# Exploring a minibinder's interface with the Obg domain

The starting design is a 65-residue minibinder that lays two helices against its target, the Obg domain of the GTPase Obg from Cytophaga hutchinsonii. All structures and binding outcomes here are computed rather than measured.

Target sequence: SNFIDYVKVCCRSGKGGAGAVHFRKEKHTPLGGPDGGNGGRGGHIILRGNVQLWTLLHLKYTKHIMAEDGERGGTNRASGAQGKDQIVEVPLGTIARDPETGEKIAEITEDGQEIILIPAGRGGLGNEQFKTSTNQAPHYAQPGEPGIEAWVILELKVL

Starting design: DEEEIRERAIKIQRRLLNKVVEILDKLEENGIEVSDSEIFAINLALSSIAKSLEEKALEIAKQNQ

The two are predicted to dock like this:
């Protein structure tokens, strides 16, 4: 029987944080130069091999696998914090597949091997990044890139 | 022979796993939630037992040579 050698999980990577719109306080000037920082990257969904695991039992009952979103950019060019990656540990010999195409996405063969299963969204650029000679005070910043939500099949080859 | 002993050890391992899943399925059906960390710990315990059974089966097979 192939009882727990096959699971289908819903994974969602973190979205990037938005870039900030902010301006420095300067003497005798109503608006200083732009200093909005970039948003942080969201967290990846990462597949990691673990030699101590025999089965995919721990994933059979998992409702949703979600990584943390990145934080918004700050003032004084401060970057937003990166969202925490979500580590999904699997036995050696685990294969990840796209349920729609059946295509193999990844294979884990070594203990501690890590592969990005679902990439995170990028942080958005802060307004400082848009300063030009003809626009010294941009009042806009990029939003963060959305994360990706996808179903993934994880299967373990039986010996 | 070695192959037969190993196959019997694998059969025991699978019966144990089936029983654990039956219990977990019944708990879920009754709205009793077992945490992800608890299930992960159960998986590690089962893996340790399975390794020990394989090691013992190999020892028995070598004694019968």
């Amino acid at each position: 029987s192939n009882f727990i050698d096959y699971v289908k999980v819903c994974c969602r990577s973190g979205k990037g944080g938005a870039g900030a719109v902010h301006f420095r306080k300067e003497k005798h000037t109503p608006l200083g130069g732009p200093d909005g920082g970039n948003g942080g990257r969201g967290g990846h969904i990462i597949l990691r091999g673990n030699v101590q695991l025999w089965t995919l039992l721990h994933l059979k009952y998992t409702k949703h696998i979600m990584a943390e979103d990145g934080e918004r950019g700050g003032t004084n060019r401060a970057s937003g914090a990166q969202g925490k990656d979500q580590i999904v540990e699997v036995p050696l010999g685990t294969i990840a597949r796209d349920p729609e195409t059946g295509e193999k996405i990844a294979e884990i063969t070594e203990d501690g091997q890590e592969i990005i299963l679902i990439p995170a969204g990028r942080g958005g650029l802060g307004n400082e990044q848009f300063k030009t000679s003809t626009n010294q005070a941009p009042h806009y910043a990029q939003p963060g890139e959305p994360g990706i939500e996808a179903w993934v099949i994880l299967e373990l080859k039986v010996l | 022979d070695e192959e037969e002993i190993r196959e019997r050890a694998i059969k025991i391992q699978r019966r144990l796993l089936n029983k654990v899943v039956e219990i977990l399925d019944k708990l879920e059906e009754n709205g009793i939630e077992v945490s992800d960390s608890e299930i992960f710990a159960i998986n590690l315990a089962l893996s340790s037992i399975a390794k020990s059974l394989e090691e013992k089966a190999l020892e028995i097979a070598k004694q019968n040579q």

On the binder's first helix, L17 and V21 rest against target F3 and I4, while L24 and D25 meet target Y61. On the second, I39, F40, N43, L44, S47 and A50 follow the target's loop and helix from Q52 to Y61.

Each mutant is built on and compared with the template, the best design so far. Replacements are always in the binder, and target residues are marked as such.

## L24T, D25I, E28F and E33Q

Problem: L24 packs against target Y61, D25 hydrogen-bonds to it and E28 grazes it. E33 has no steady contact. How do these replacements affect the bound state?

Solution: It is predicted to be greatly destabilised, with no reliable pose. Disturbing both packing and hydrogen bonding at target Y61 may be responsible. The template stays.

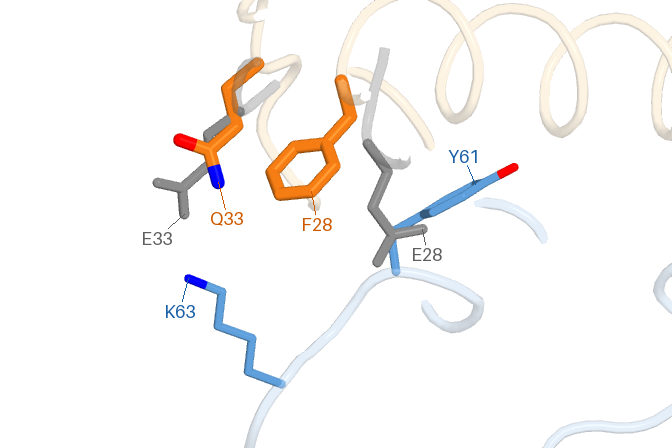
E28F and E33Q, overlaid on the template's pose near target Y61 and K63, with old side chains gray, new ones orange and target residues blue. Each close-up shows one of several predicted models, with close polar atoms joined by dashes; a bond that most other predictions lack is treated as absent in the text.

## E54F

Problem: Binder E54 has no steady contact. What does phenylalanine here do to predicted affinity?

Solution: It raises predicted affinity. Binder F54 packs against target W54, probably giving that loop tryptophan a better nonpolar partner, and some other contacts shift. This mutant becomes the template.

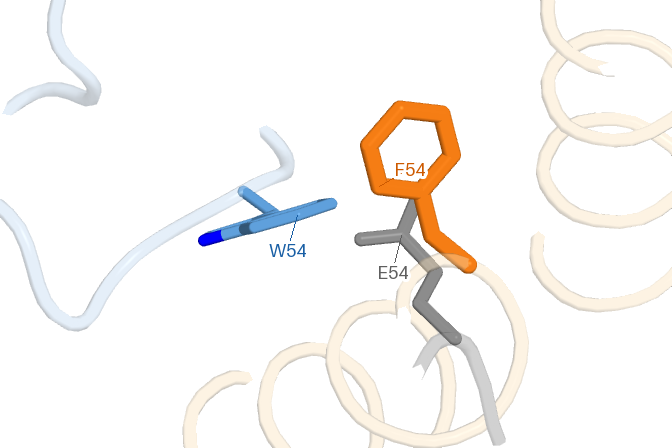
Binder E54F beside target W54.

## I10R and A50I

Problem: I10 lies against target V158, and A50 now only brushes target W54. Are these replacements favourable for modelled binding?

Solution: Yes, the prediction is favourable, and both carry forward. R10 keeps the contact with target V158, while I50 packs against target W54. Fuller coverage of the tryptophan may help, though neither replacement is tested alone.

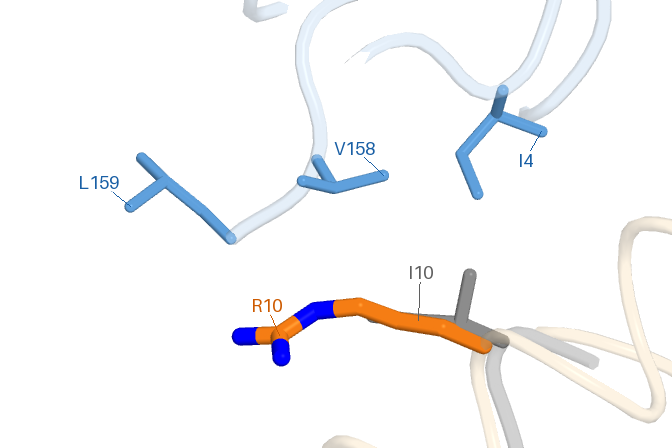
I10R near target I4, V158 and L159.

## D36T

Problem: D36, on the second helix, grazes target T62. Is threonine an upgrade?

Solution: No, it is a sideways move in predicted binding. T36 makes no steady contact, suggesting that the old one matters little. The template stays.

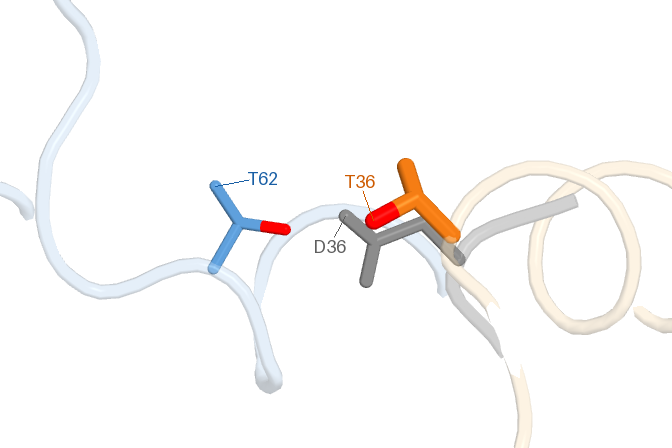
D36T near target T62.

## R14H, V20W, L24F and I39Q

Problem: R14 contacts target I4. V20, L24 and I39 surround target L57; the last two also meet target Y61, and I39 reaches target H58. Is this mutant expected to bind less well than the template?

Solution: Yes, far weaker binding is predicted, and no dependable pose emerges. Large rings and a polar amide may fit poorly in this nonpolar cluster, but their effects cannot be separated. The template stays.

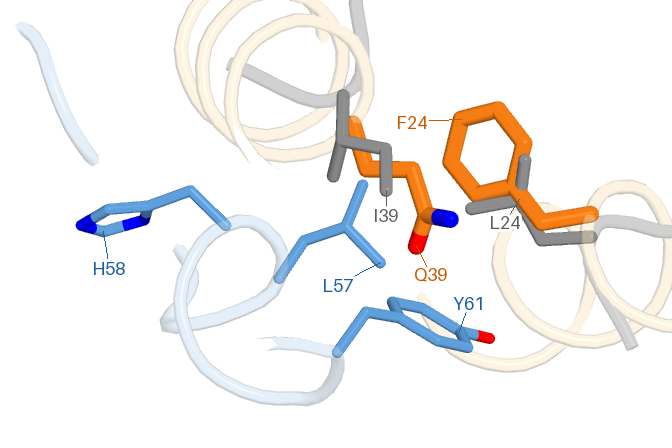
I39Q and L24F, overlaid on the template's pose near target L57, H58 and Y61.

## R14A, V20L, I42L and F54I

Problem: R14 rests on target I4, V20 and I42 on target L57, and binder F54 on target W54. What happens to the bound state?

Solution: The modelled complex is strongly destabilised, so the template stays. L20 and I54 keep their partners, but A14 loses contact and L42 only skims target L57. Binder L24 also loses target L57, and binder L46 loses target T55. These scattered losses probably add up.

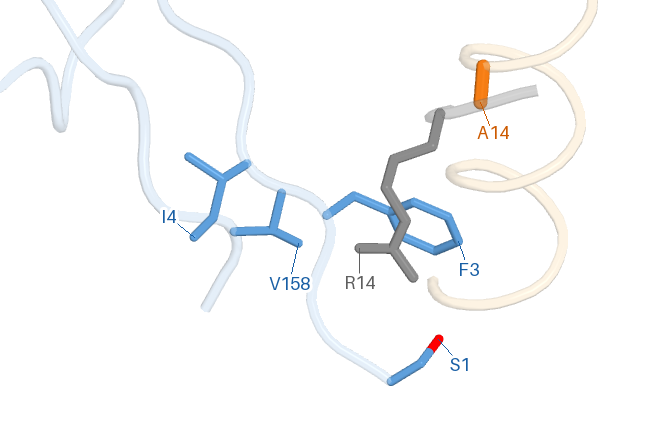
R14A near target S1, F3, I4 and V158.

## N43H

Problem: N43 nestles among target L53, T55 and L57, hydrogen-bonding to target T55, including its backbone, and H58. What does histidine do to computed affinity?

Solution: It sharply lowers predicted affinity, leaving no credible pose. The ring probably cannot reproduce the small amide's hydrogen bonds in this space. The template keeps N43.

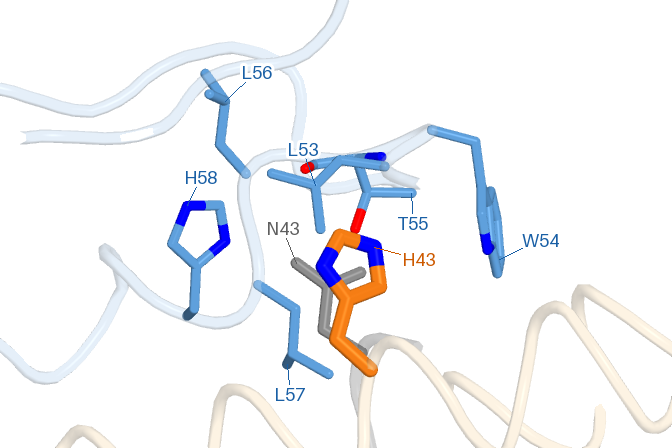
N43H amid target residues L53 through H58.

## N43D

Problem: The same N43, bonded to target T55 and H58, becomes the similarly shaped aspartate. Is this favourable?

Solution: No, it is predicted to be unfavourable, though less so than histidine. D43 still bonds to both residues, but its backbone partners switch from target T55 to L57 and H58. Aspartate lacks the amide's hydrogen-bond donor and brings a charge into the interface, either of which could be costly. The template stays.

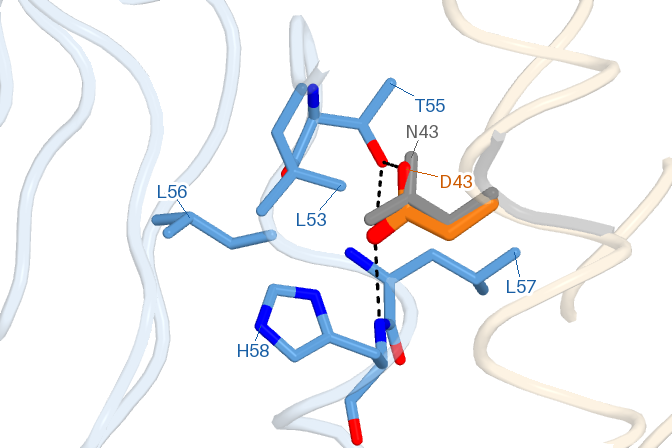
N43D among target L53, T55, L56, L57 and H58.

## L17Y, L24I, E28K and L53V

Problem: L17 now touches target D5, T55, L57 and K60. L24 contacts target L57 and Y61, E28 grazes target Y61, and binder L53 has no steady partner. Is this mutant an upgrade?

Solution: Yes, it is a predicted upgrade and becomes the template. Y17 hydrogen-bonds to target D5 while retaining most of the old packing. I24 keeps its partners, K28 settles against target Y61, and V53 remains out of contact. The gains may outweigh lost contacts, including V20's with target L57 and V21's backbone bond to target Y61, but no single replacement can take the credit.

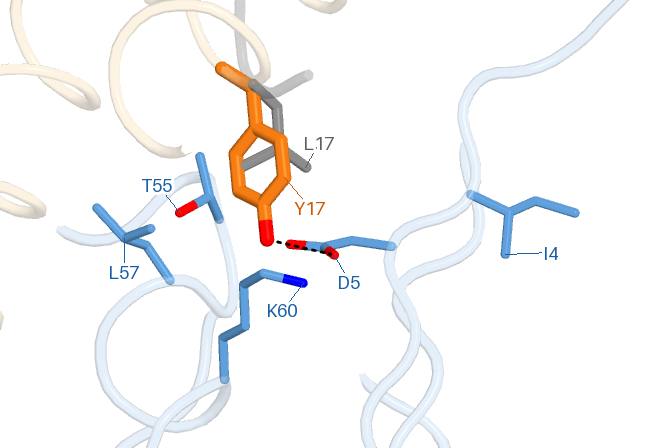
L17Y near target I4, D5, T55, L57 and K60.

## E7K, K28P, I50L and F54W

Problem: E7 brushes target S1, K28 contacts target Y61, and binder I50 and F54 cover target W54. Is weaker binding predicted for this mutant?

Solution: No, comparable binding is expected, so the template stays. K7 and P28 make no steady contact, but binder L50 and W54 still cover the target tryptophan, which apparently accepts various large nonpolar partners.

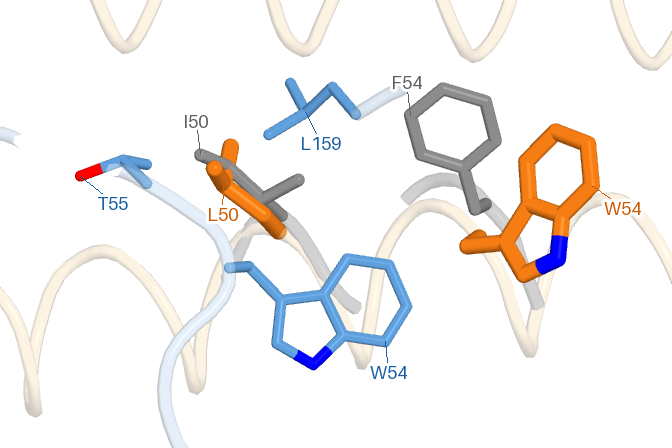
Binder I50L and F54W near target W54, T55 and L159.

## E7S, V21D, I39L and S47W

Problem: E7 skims target S1, V21 meets target K60, and I39 contacts target L57, H58 and Y61. S47 sits against target L53 and W54, bonding to the latter's backbone. How does the bound state respond?

Solution: It is severely destabilised in the prediction, which finds no reliable pose. Crowding at position 47 or the new charge at 21 could be responsible. The template stays.

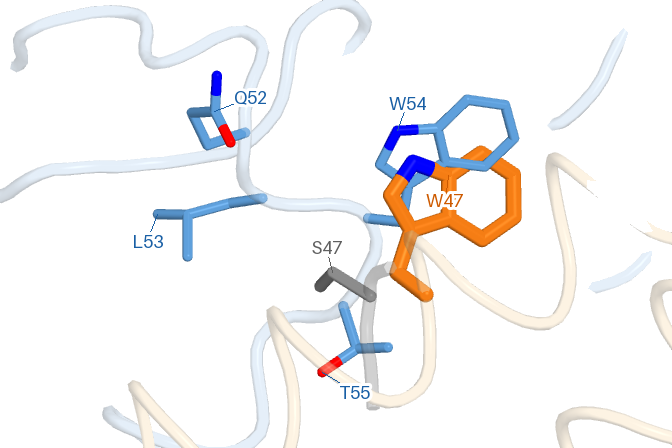
S47W, overlaid on the template's pose near target Q52, L53, W54 and T55.

## V21A and I39L

Problem: V21 leans on target K60, and I39 on target L57, H58 and Y61. What do these replacements do to modelled affinity?

Solution: Predicted affinity is essentially unchanged, and the template stays. A21 retains target K60 and restores the backbone bond to target Y61, while L39 loses only target L57. Modest nonpolar changes seem tolerable, making I39L an unlikely culprit in the previous mutant.

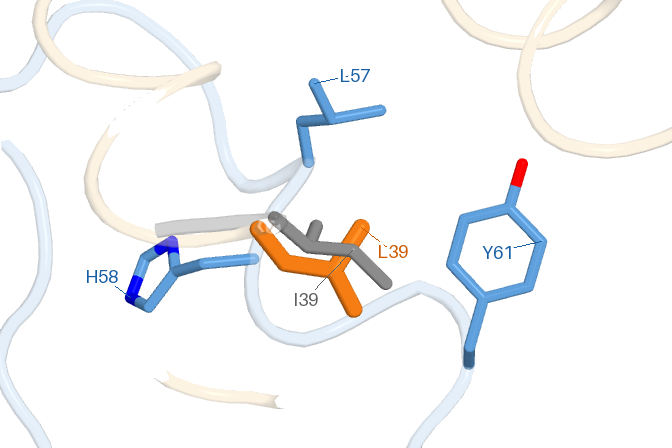
I39L beside target L57, H58 and Y61.

## S47W

Problem: S47 hugs target L53 and W54 and bonds to the loop's backbone. Is tryptophan favourable here on its own?

Solution: No, it is predicted to be highly unfavourable, with no convincing pose. It probably crowds the loop while removing serine's hydrogen bond, which could suffice to explain the earlier mutant containing it. The template keeps S47.

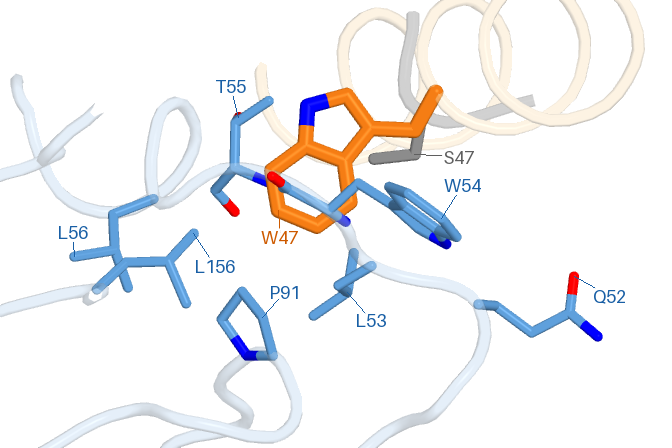
S47W, overlaid on the template's pose near target Q52 through L56, P91 and L156.

## K11E and K62R

Problem: Neither K11 nor K62 steadily touches the target. Are these replacements an upgrade?

Solution: No, the prediction shows a sideways move. Both remain out of contact, which likely explains why even a charge reversal matters little. The template stays.

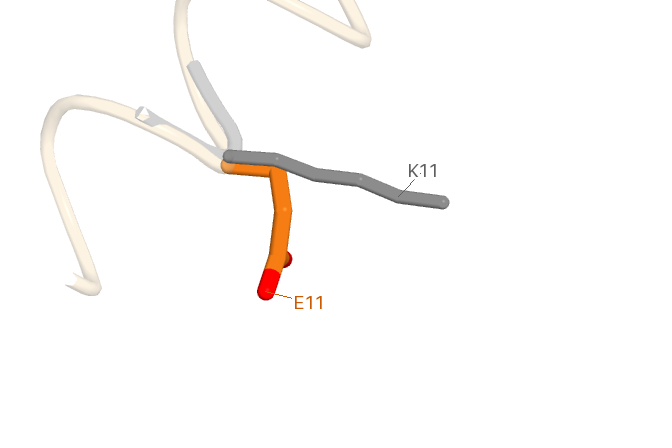
K11E, with no target residue close enough to draw.

## E7R, Q13M, I23A and K28L

Problem: E7 and Q13 graze target S1 and W54 respectively, I23 has no steady partner, and K28 contacts target Y61. Would this mutant be predicted to bind less well than the template?

Solution: No, similar binding is expected, and the template stays. R7, M13 and A23 make no steady contact, and V21 regains its backbone bond to target Y61. L28 packs against that tyrosine too, so lysine's charge seems dispensable.

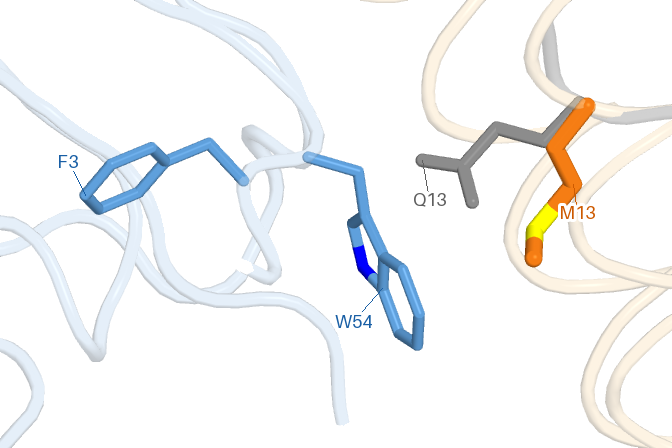
Q13M near target F3 and W54.

## V21L and F40E

Problem: V21 contacts target K60, while F40 lies against target L53, H58 and E89. How do these replacements affect the bound state?

Solution: It is predicted to be greatly destabilised, without a dependable pose. E40 removes aromatic packing and may be repelled by target E89, although crowding by L21 could also contribute. The template stays.

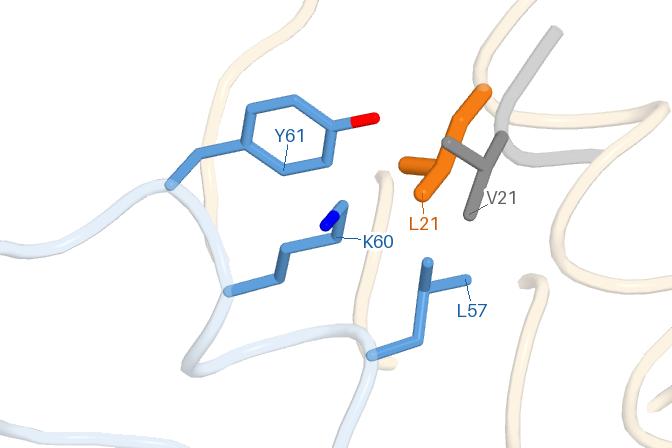
V21L, overlaid on the template's pose near target L57, K60 and Y61.

## What this target wants

The best design combines I10R, L17Y, L24I, E28K, A50I, L53V and E54F. It has a confidently modelled interface and is predicted to bind far better than the start.

Final design: DEEEIRERARKIQRRLYNKVVEIIDKLKENGIEVSDSEIFAINLALSSIIKSVFEKALEIAKQNQ

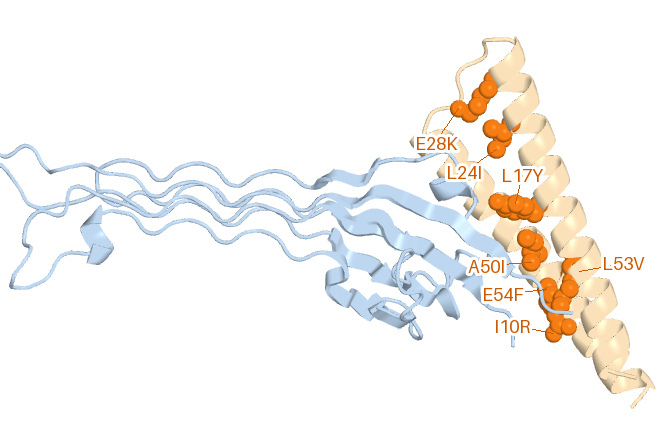
The final complex, with the target pale blue, the binder pale orange and side chains that differ from the start as orange spheres.

The predictions favour small polar side chains against the target's loop: asparagine at binder position 43, bonded to target T55 and H58, and serine at 47, bonded to the backbone of target W54. Around them, they favour large nonpolar residues at 50 and 54 covering target W54, and aliphatic residues at 24 and 39 against target L57 and Y61.

With evidence only from combined replacements, they also support Y17 bonding to target D5, D25 bonding to target Y61, F40 against target L53 and H58, R14 near the target's N-terminus and a small nonpolar residue at 21. Positions 7, 11, 36 and 62 appear forgiving.

The clearest things to avoid are histidine or aspartate at 43 and tryptophan at 47. More tentatively, the predictions discourage an acid at 40 and crowding or thinning the nonpolar cluster around target L57.